# Side-chain requirements at a nanobody interface with a Micrococcaceae protein

The site posed a mixed chemical problem: a binder had to cover nonpolar side chains while accommodating the charged groups and exposed backbone beside them. This surface of helices, strands and loops belonged to a DNA primase/nucleoside triphosphatase C-terminal domain-containing protein from Micrococcaceae.

The target sequence, possibly a single domain of that protein, was: MTMSDYSRFISDCIAADAGEDHGLTDDELYGVYISWCALRRQIPEPCKAFWAAMAKLGFDERRRINRRYVRPGLRMTGPAAVDYILASRASLA

The starting binder was a nanobody of 116 residues: QVQLVESGGGLVRTGGSLRLSCAASGSSSTIPRAKWYRQAPGLQREWIATIYGNGFARYASSVEGRFTGSRENEETVYLYLNNLEPEDTAVYYCEVSLPGRSETYWGQGTQVTVSS

All structures and binding effects were computed rather than measured, and may be mistaken. Numbering is sequential along each chain and follows no antibody convention. Each round made one or more replacements in the parent, the best binder up to that point.

## The CDR1 and CDR2 contacts around target residues 56 to 61

The first round made Gly53→Ser in CDR2, where the glycine formed a backbone-to-backbone hydrogen bond with target Leu57. With serine in place, the binder was predicted to bind about as before, and the parent was retained. Serine kept that bond, packed against Leu57 and hydrogen-bonded to the backbone of target Lys56 and Leu57, but these additions brought no evident advantage.

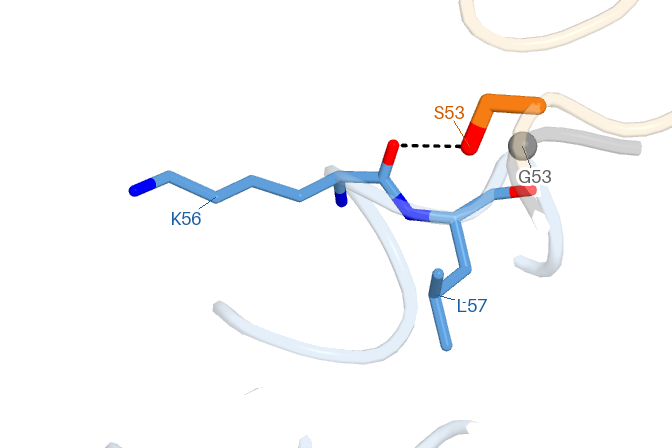
Gly53→Ser beside target Lys56 and Leu57, with the old side chain in gray, the new in orange and target residues in blue. The close-ups each come from a single predicted structure, whose polar contacts are dashed; only those that persist from model to model count as bonds in the text.

Lys35→His altered a CDR1 residue that formed a salt bridge with target Glu61 and lay near the like charge of target Arg63. The predicted outcome was a large loss of binding, and the variant could not be placed reliably. Histidine, shorter and mostly uncharged, probably could not sustain the bridge.

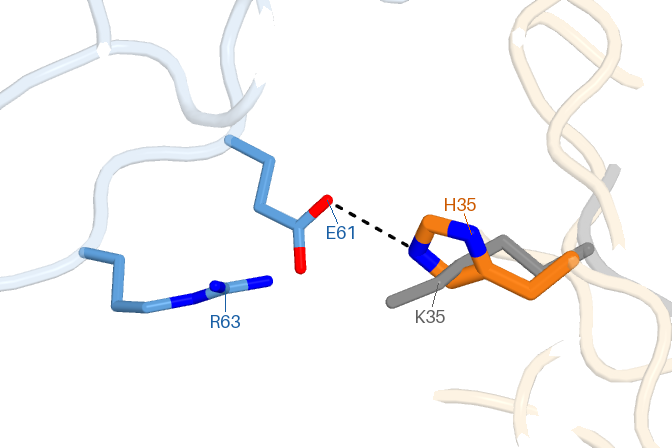
Lys35→His with target Glu61 and Arg63.

Tyr52→Met replaced a CDR2 ring that rested on target Gly58 and Phe59. Grafting it onto the parent loosened the modelled grip. Methionine reached both residues too, so the contacts alone did not explain the loss; a flexible chain may have fitted there less well than a flat ring.

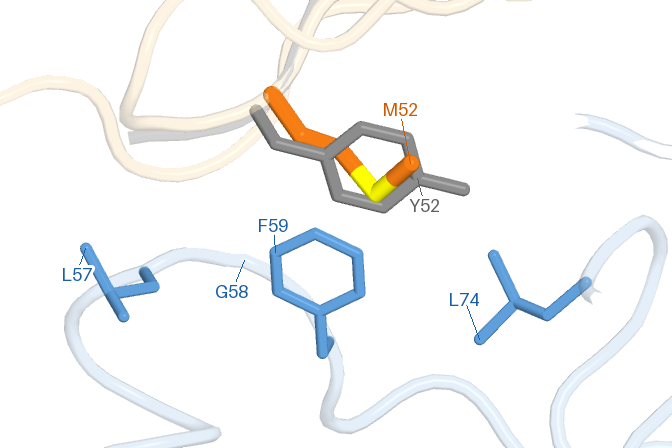
Tyr52→Met with target Leu57, Gly58, Phe59 and Leu74.

Arg33→Tyr and Arg58→Ile came together. Binder Arg33 had paired with target Asp60, hydrogen-bonded to the Gly58 backbone and lain against Gly58 and Glu61. Binder Arg58 had paired with target Glu20 and touched Gly73 and Leu74. Were both adopted, the target was expected to be held far more weakly. No dependable complex emerged, plausibly because salt bridges were removed, although the two effects could not be separated.

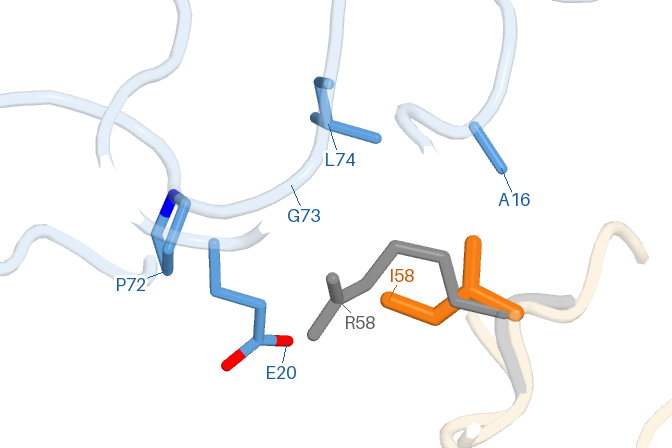
Arg58→Ile, overlaid on the parent's pose, with target Ala16, Glu20, Pro72, Gly73 and Leu74.

The next round combined Arg33→Ser with Gly53→Asp, changing the partners of target Asp60 and Leu57, respectively. The computed effect was strongly unfavorable, and the binding geometry was uncertain. Removing a positive charge and adding a negative one probably suited the nearby acidic loop poorly.

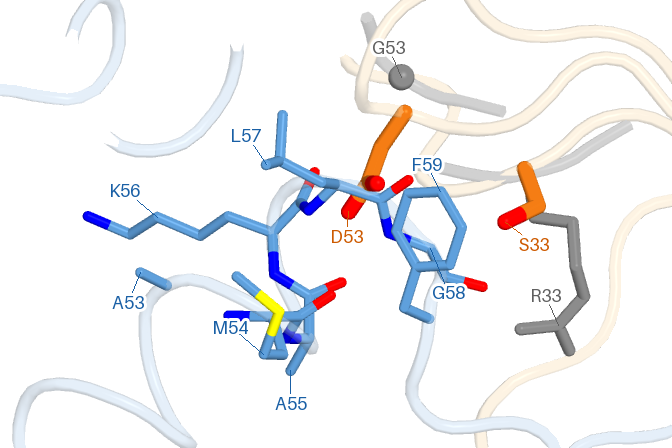
Arg33→Ser and Gly53→Asp, overlaid on the parent's pose, with target Ala53 through Phe59.

Tyr52→Pro returned to the ring covering target Gly58 and Phe59. Modelling suggested much looser binding than the parent's and gave no trustworthy arrangement. Proline lacks both the aromatic surface and a backbone amide hydrogen, and it may have distorted the start of CDR2.

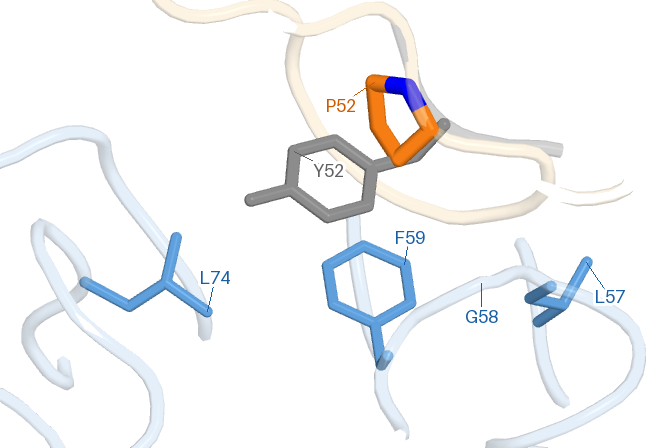
Tyr52→Pro, overlaid on the parent's pose, with target Leu57, Gly58, Phe59 and Leu74.

Arg33→Thr changed only the arginine that engaged target Gly58, Asp60 and Glu61. Once it was introduced, the binder was predicted to bind far more loosely, with no well-defined placement. This isolated the importance of position 33, where threonine presumably lacked the necessary reach and charge.

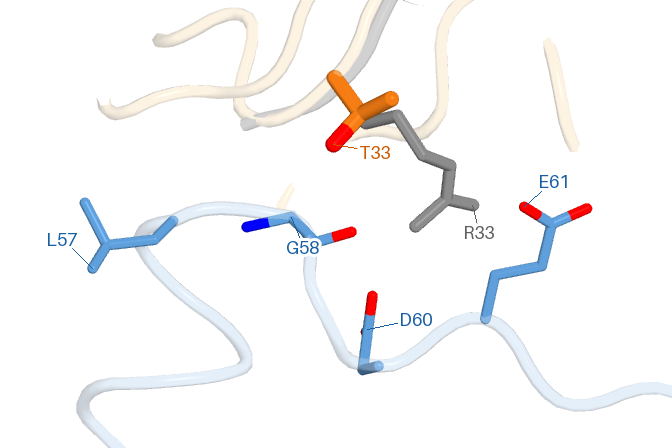
Arg33→Thr, overlaid on the parent's pose, with target Leu57, Gly58, Asp60 and Glu61.

## The CDR2 turn and the target helices

Tyr52→Ile was paired with Asn54→Arg. The tyrosine had covered target Gly58 and Phe59, whereas the asparagine only grazed target Ser7, Ile10, Leu57 and Phe59. The outcome was a large predicted loss of binding, without a credible complex. Losing the ring, bringing a charge near nonpolar residues, or both could have been responsible.

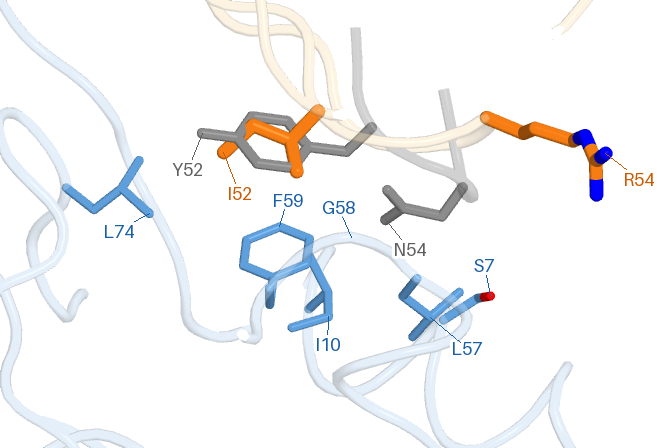
Tyr52→Ile and Asn54→Arg with target Ser7, Ile10, Leu57 through Phe59, and Leu74.

Asn54→Ile put a nonpolar side chain where the amide had skimmed target Ser7, Ile10, Leu57 and Phe59. Grafting it onto the parent left the predicted grip essentially unchanged, and it was not kept. Isoleucine packed against these same residues, suggesting that filling this space offered little net benefit.

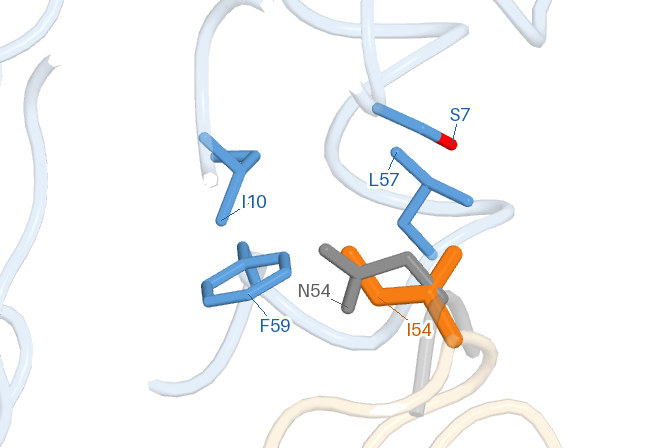
Asn54→Ile with target Ser7, Ile10, Leu57 and Phe59.

Gly53→Leu and Asn54→His enlarged both the backbone partner of target Leu57 and its lightly engaged neighbor. Were the pair adopted, the target would be held much more weakly, according to the prediction. No reliable pose was found. Crowding of the turn was a possible cause, though neither replacement was tested alone.

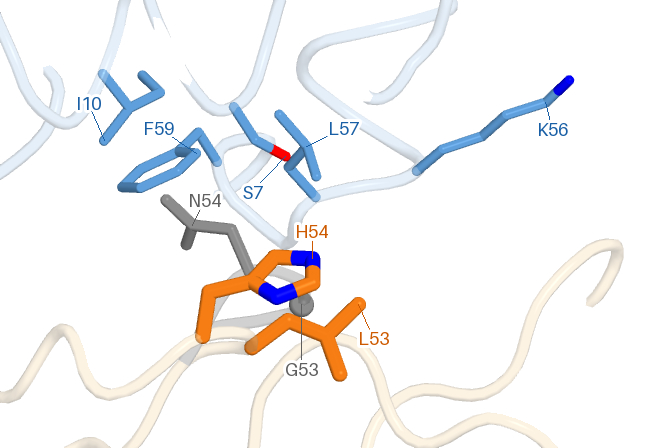
Gly53→Leu and Asn54→His with target Ser7, Ile10, Lys56, Leu57 and Phe59.

Asn54→Gly removed the side chain that brushed target Ser7, Ile10, Leu57 and Phe59. Its predicted effect was favorable, and the variant became the parent. Glycine itself scarcely met the target, but binder Phe56 gained packing against target Ile10 and Ile14, and binder Arg58 against target Ala16. Glycine permits backbone angles that other residues resist, which may have let the loop settle closer.

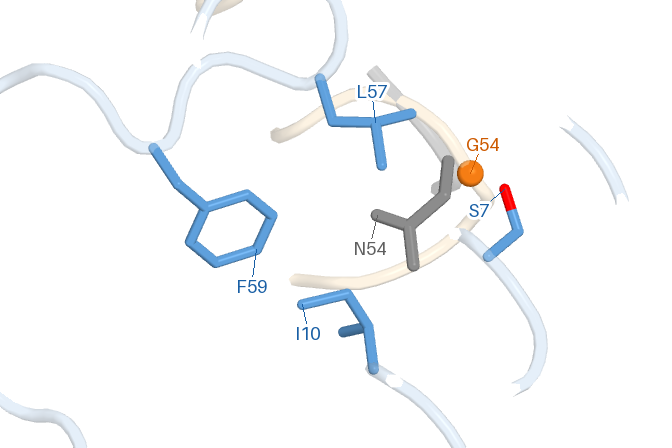
Asn54→Gly with target Ser7, Ile10, Leu57 and Phe59.

On this new parent, Gly53→Val altered the residue hydrogen-bonded to target Leu57. The modelled complex suggested greatly loosened binding. Valine touched Leu57, but the bond between the backbones was gone. Since serine had preserved that bond, the difficulty probably lay in bulk or branching close to the main chain.

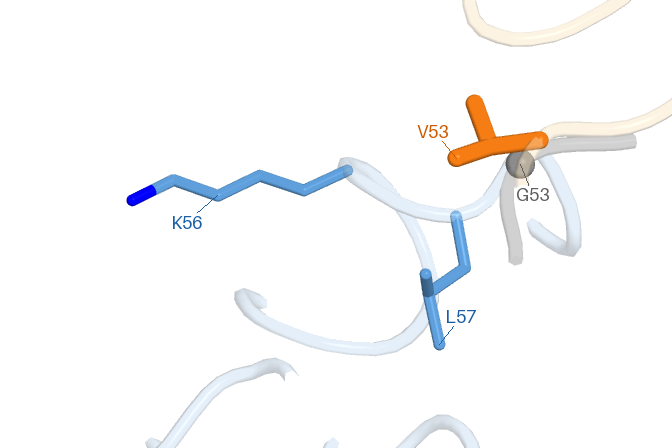
Gly53→Val with target Lys56 and Leu57.

## The nonpolar patch and the interface rim

Phe56→Leu changed the CDR2 residue lying across target Ile10, Ile14, Ala15, Ala16, Phe59 and Leu74. With leucine in place, the binder was predicted to bind more tightly, and the replacement was carried forward. Leucine kept all of these contacts except Leu74, which binder Tyr52 took up, while binder Arg58 gained hydrogen bonds to the backbone of target Asp17 and Gly19. A smaller hydrophobic group apparently allowed its neighbors a closer approach.

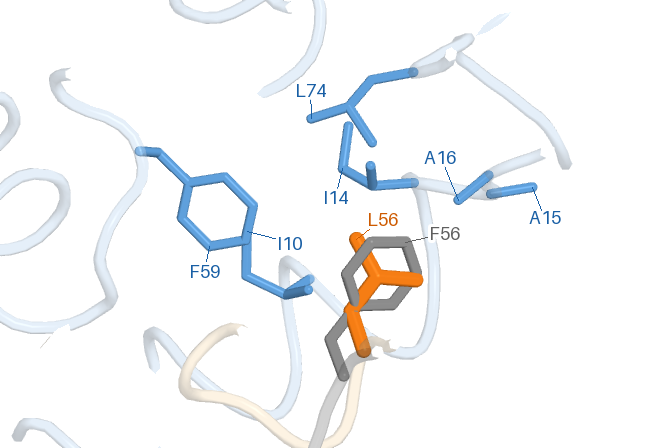
Phe56→Leu with target Ile10, Ile14, Ala15, Ala16, Phe59 and Leu74.

Leu56→Lys introduced a charge where leucine covered target Ile10, Ile14, Ala15, Ala16 and Phe59. The computed outcome was a loss of binding. The lysine hydrogen-bonded to the backbone of target Ile14 but packed only against Ile10, and binder Arg58 lost contact with target Ala16. The polar bond probably did not repay the lost nonpolar coverage.

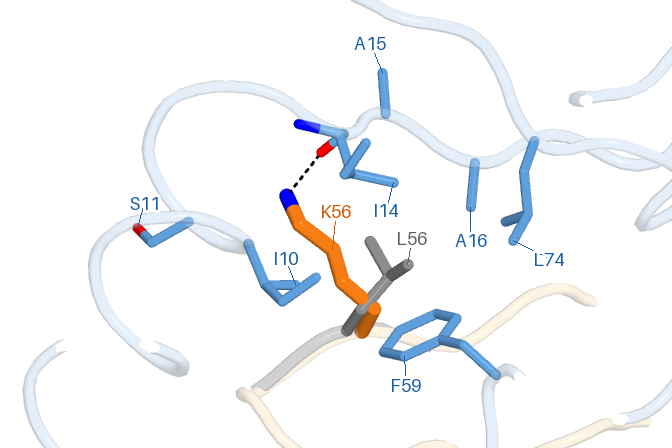
Binder Leu56→Lys with target Ile10, Ser11, Ile14 through Ala16, Phe59 and Leu74.

Pro32→Ala in CDR1 accompanied Ala57→Val in CDR2. The proline had rested against target Lys56, and the alanine had just reached target Ala16. Grafting both onto the parent improved its predicted grip, and both were kept. Each position retained its contact, while binder Pro99 in CDR3 now met target Lys56 and binder Leu56 left target Ile10. A small readjustment may have helped, but neither replacement could be credited separately.

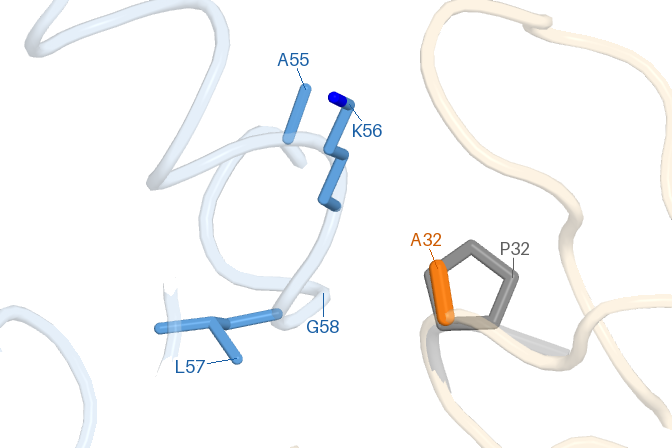
Pro32→Ala with target Ala55, Lys56, Leu57 and Gly58.

Gly53→Val was then made in the updated parent, again at the backbone partner of target Leu57. Were it adopted, the target was expected to be held far more weakly. This time no convincing complex was obtained, suggesting that the intervening changes had made no room for valine.

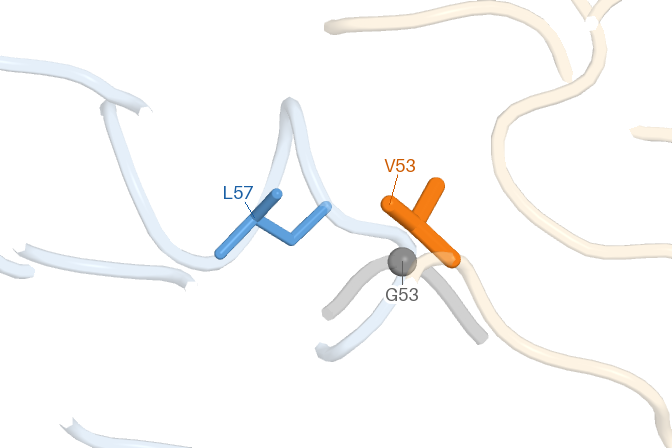
Gly53→Val beside target Leu57.

## The Asp17 to Glu20 loop and the adjoining strand

Arg58→Asn shortened a binder side chain that by now packed against target Ala16, Pro72 and Gly73, formed a salt bridge with Glu20, and hydrogen-bonded to the backbone of Asp17, Ala18, Gly19 and Pro72. The predicted effect was strongly unfavorable. Asparagine touched target Ala16 and bonded to the backbone of Gly19 and Gly73, while binder Leu56 lost target Ile14 and Leu74. Binder Lys35 picked up target Glu20, so charge pairing alone seemed unable to replace the arginine's network.

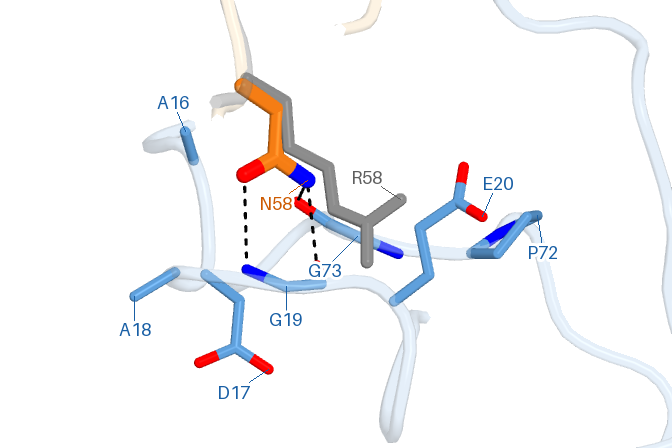
Arg58→Asn with target Ala16 through Glu20, Pro72 and Gly73.

Arg58→Tyr put a ring in place of the same partner of target Glu20 and the loop backbone. The modelled complex indicated much looser binding than the parent's. The binder shifted, with tyrosine lying against target Ala15 and Ala16 and bonding to the Ile14 backbone. Binder Arg33, Tyr52 and Leu56 lost packing with target Glu61, Leu74 and Ile14, respectively. Size was apparently no substitute for a charged group able to donate several hydrogen bonds.

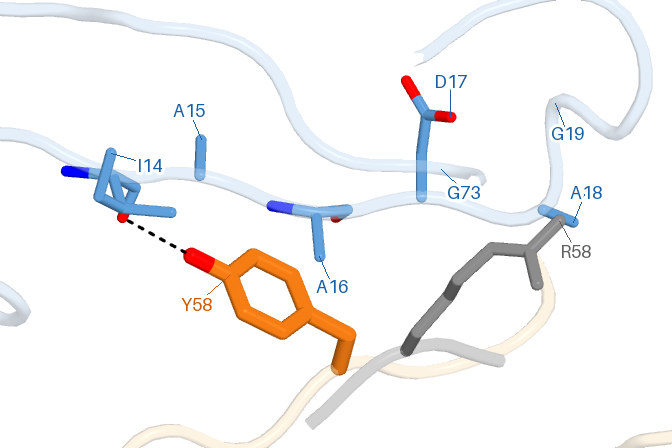
Arg58→Tyr with target Ile14 through Gly19, and Gly73.

Leu56→Pro changed the residue then covering target Ile14, Ala15, Ala16, Phe59 and Leu74. Once proline was introduced, the binder was predicted to bind more loosely. Proline touched target Ile10, Ile14 and Phe59 but gave up Ala15, Ala16 and Leu74, probably because its compact ring could not span the patch.

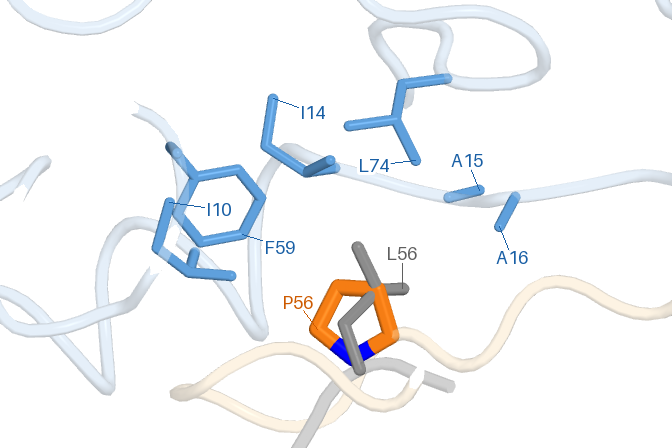
Leu56→Pro with target Ile10, Ile14 through Ala16, Phe59 and Leu74.

## The interface as a whole

The best design carried Pro32→Ala, Asn54→Gly, Phe56→Leu and Ala57→Val. It was predicted to bind far better than the starting nanobody, and its interface was modelled with confidence.

Its sequence was: QVQLVESGGGLVRTGGSLRLSCAASGSSSTIARAKWYRQAPGLQREWIATIYGGGLVRYASSVEGRFTGSRENEETVYLYLNNLEPEDTAVYYCEVSLPGRSETYWGQGTQVTVSS

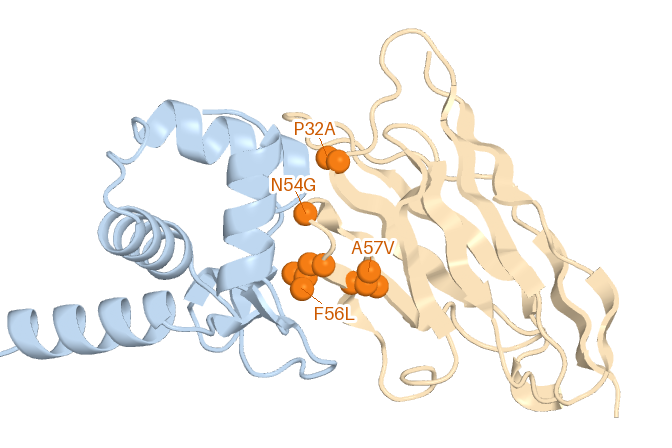
The final complex, with the target in pale blue, the binder in pale orange and side chains differing from the start as orange spheres.

The predictions favored long, positively charged binder side chains opposite the target's acidic loops: Arg33 against Asp60 and Glu61, Lys35 against Glu61, and Arg58 against Glu20 and the surrounding backbone. Every variant that replaced one of these fared far worse. Between the loops, they favored tyrosine at binder position 52, over target Gly58, Phe59 and Leu74, and a medium-sized hydrophobic residue at binder position 56, where leucine outperformed phenylalanine, lysine and proline.

In the binder's CDR2 turn, the predictions favored small residues. Position 53 tolerated glycine or serine, both of which kept the backbone bond to target Leu57, and position 54 did best as glycine. Binder Ala32 and Val57 were supported only as a pair. The changes to avoid, on this computed evidence, were removing the basic residues or the Tyr52 ring, placing a branched residue at position 53, and setting lysine or proline against the nonpolar patch.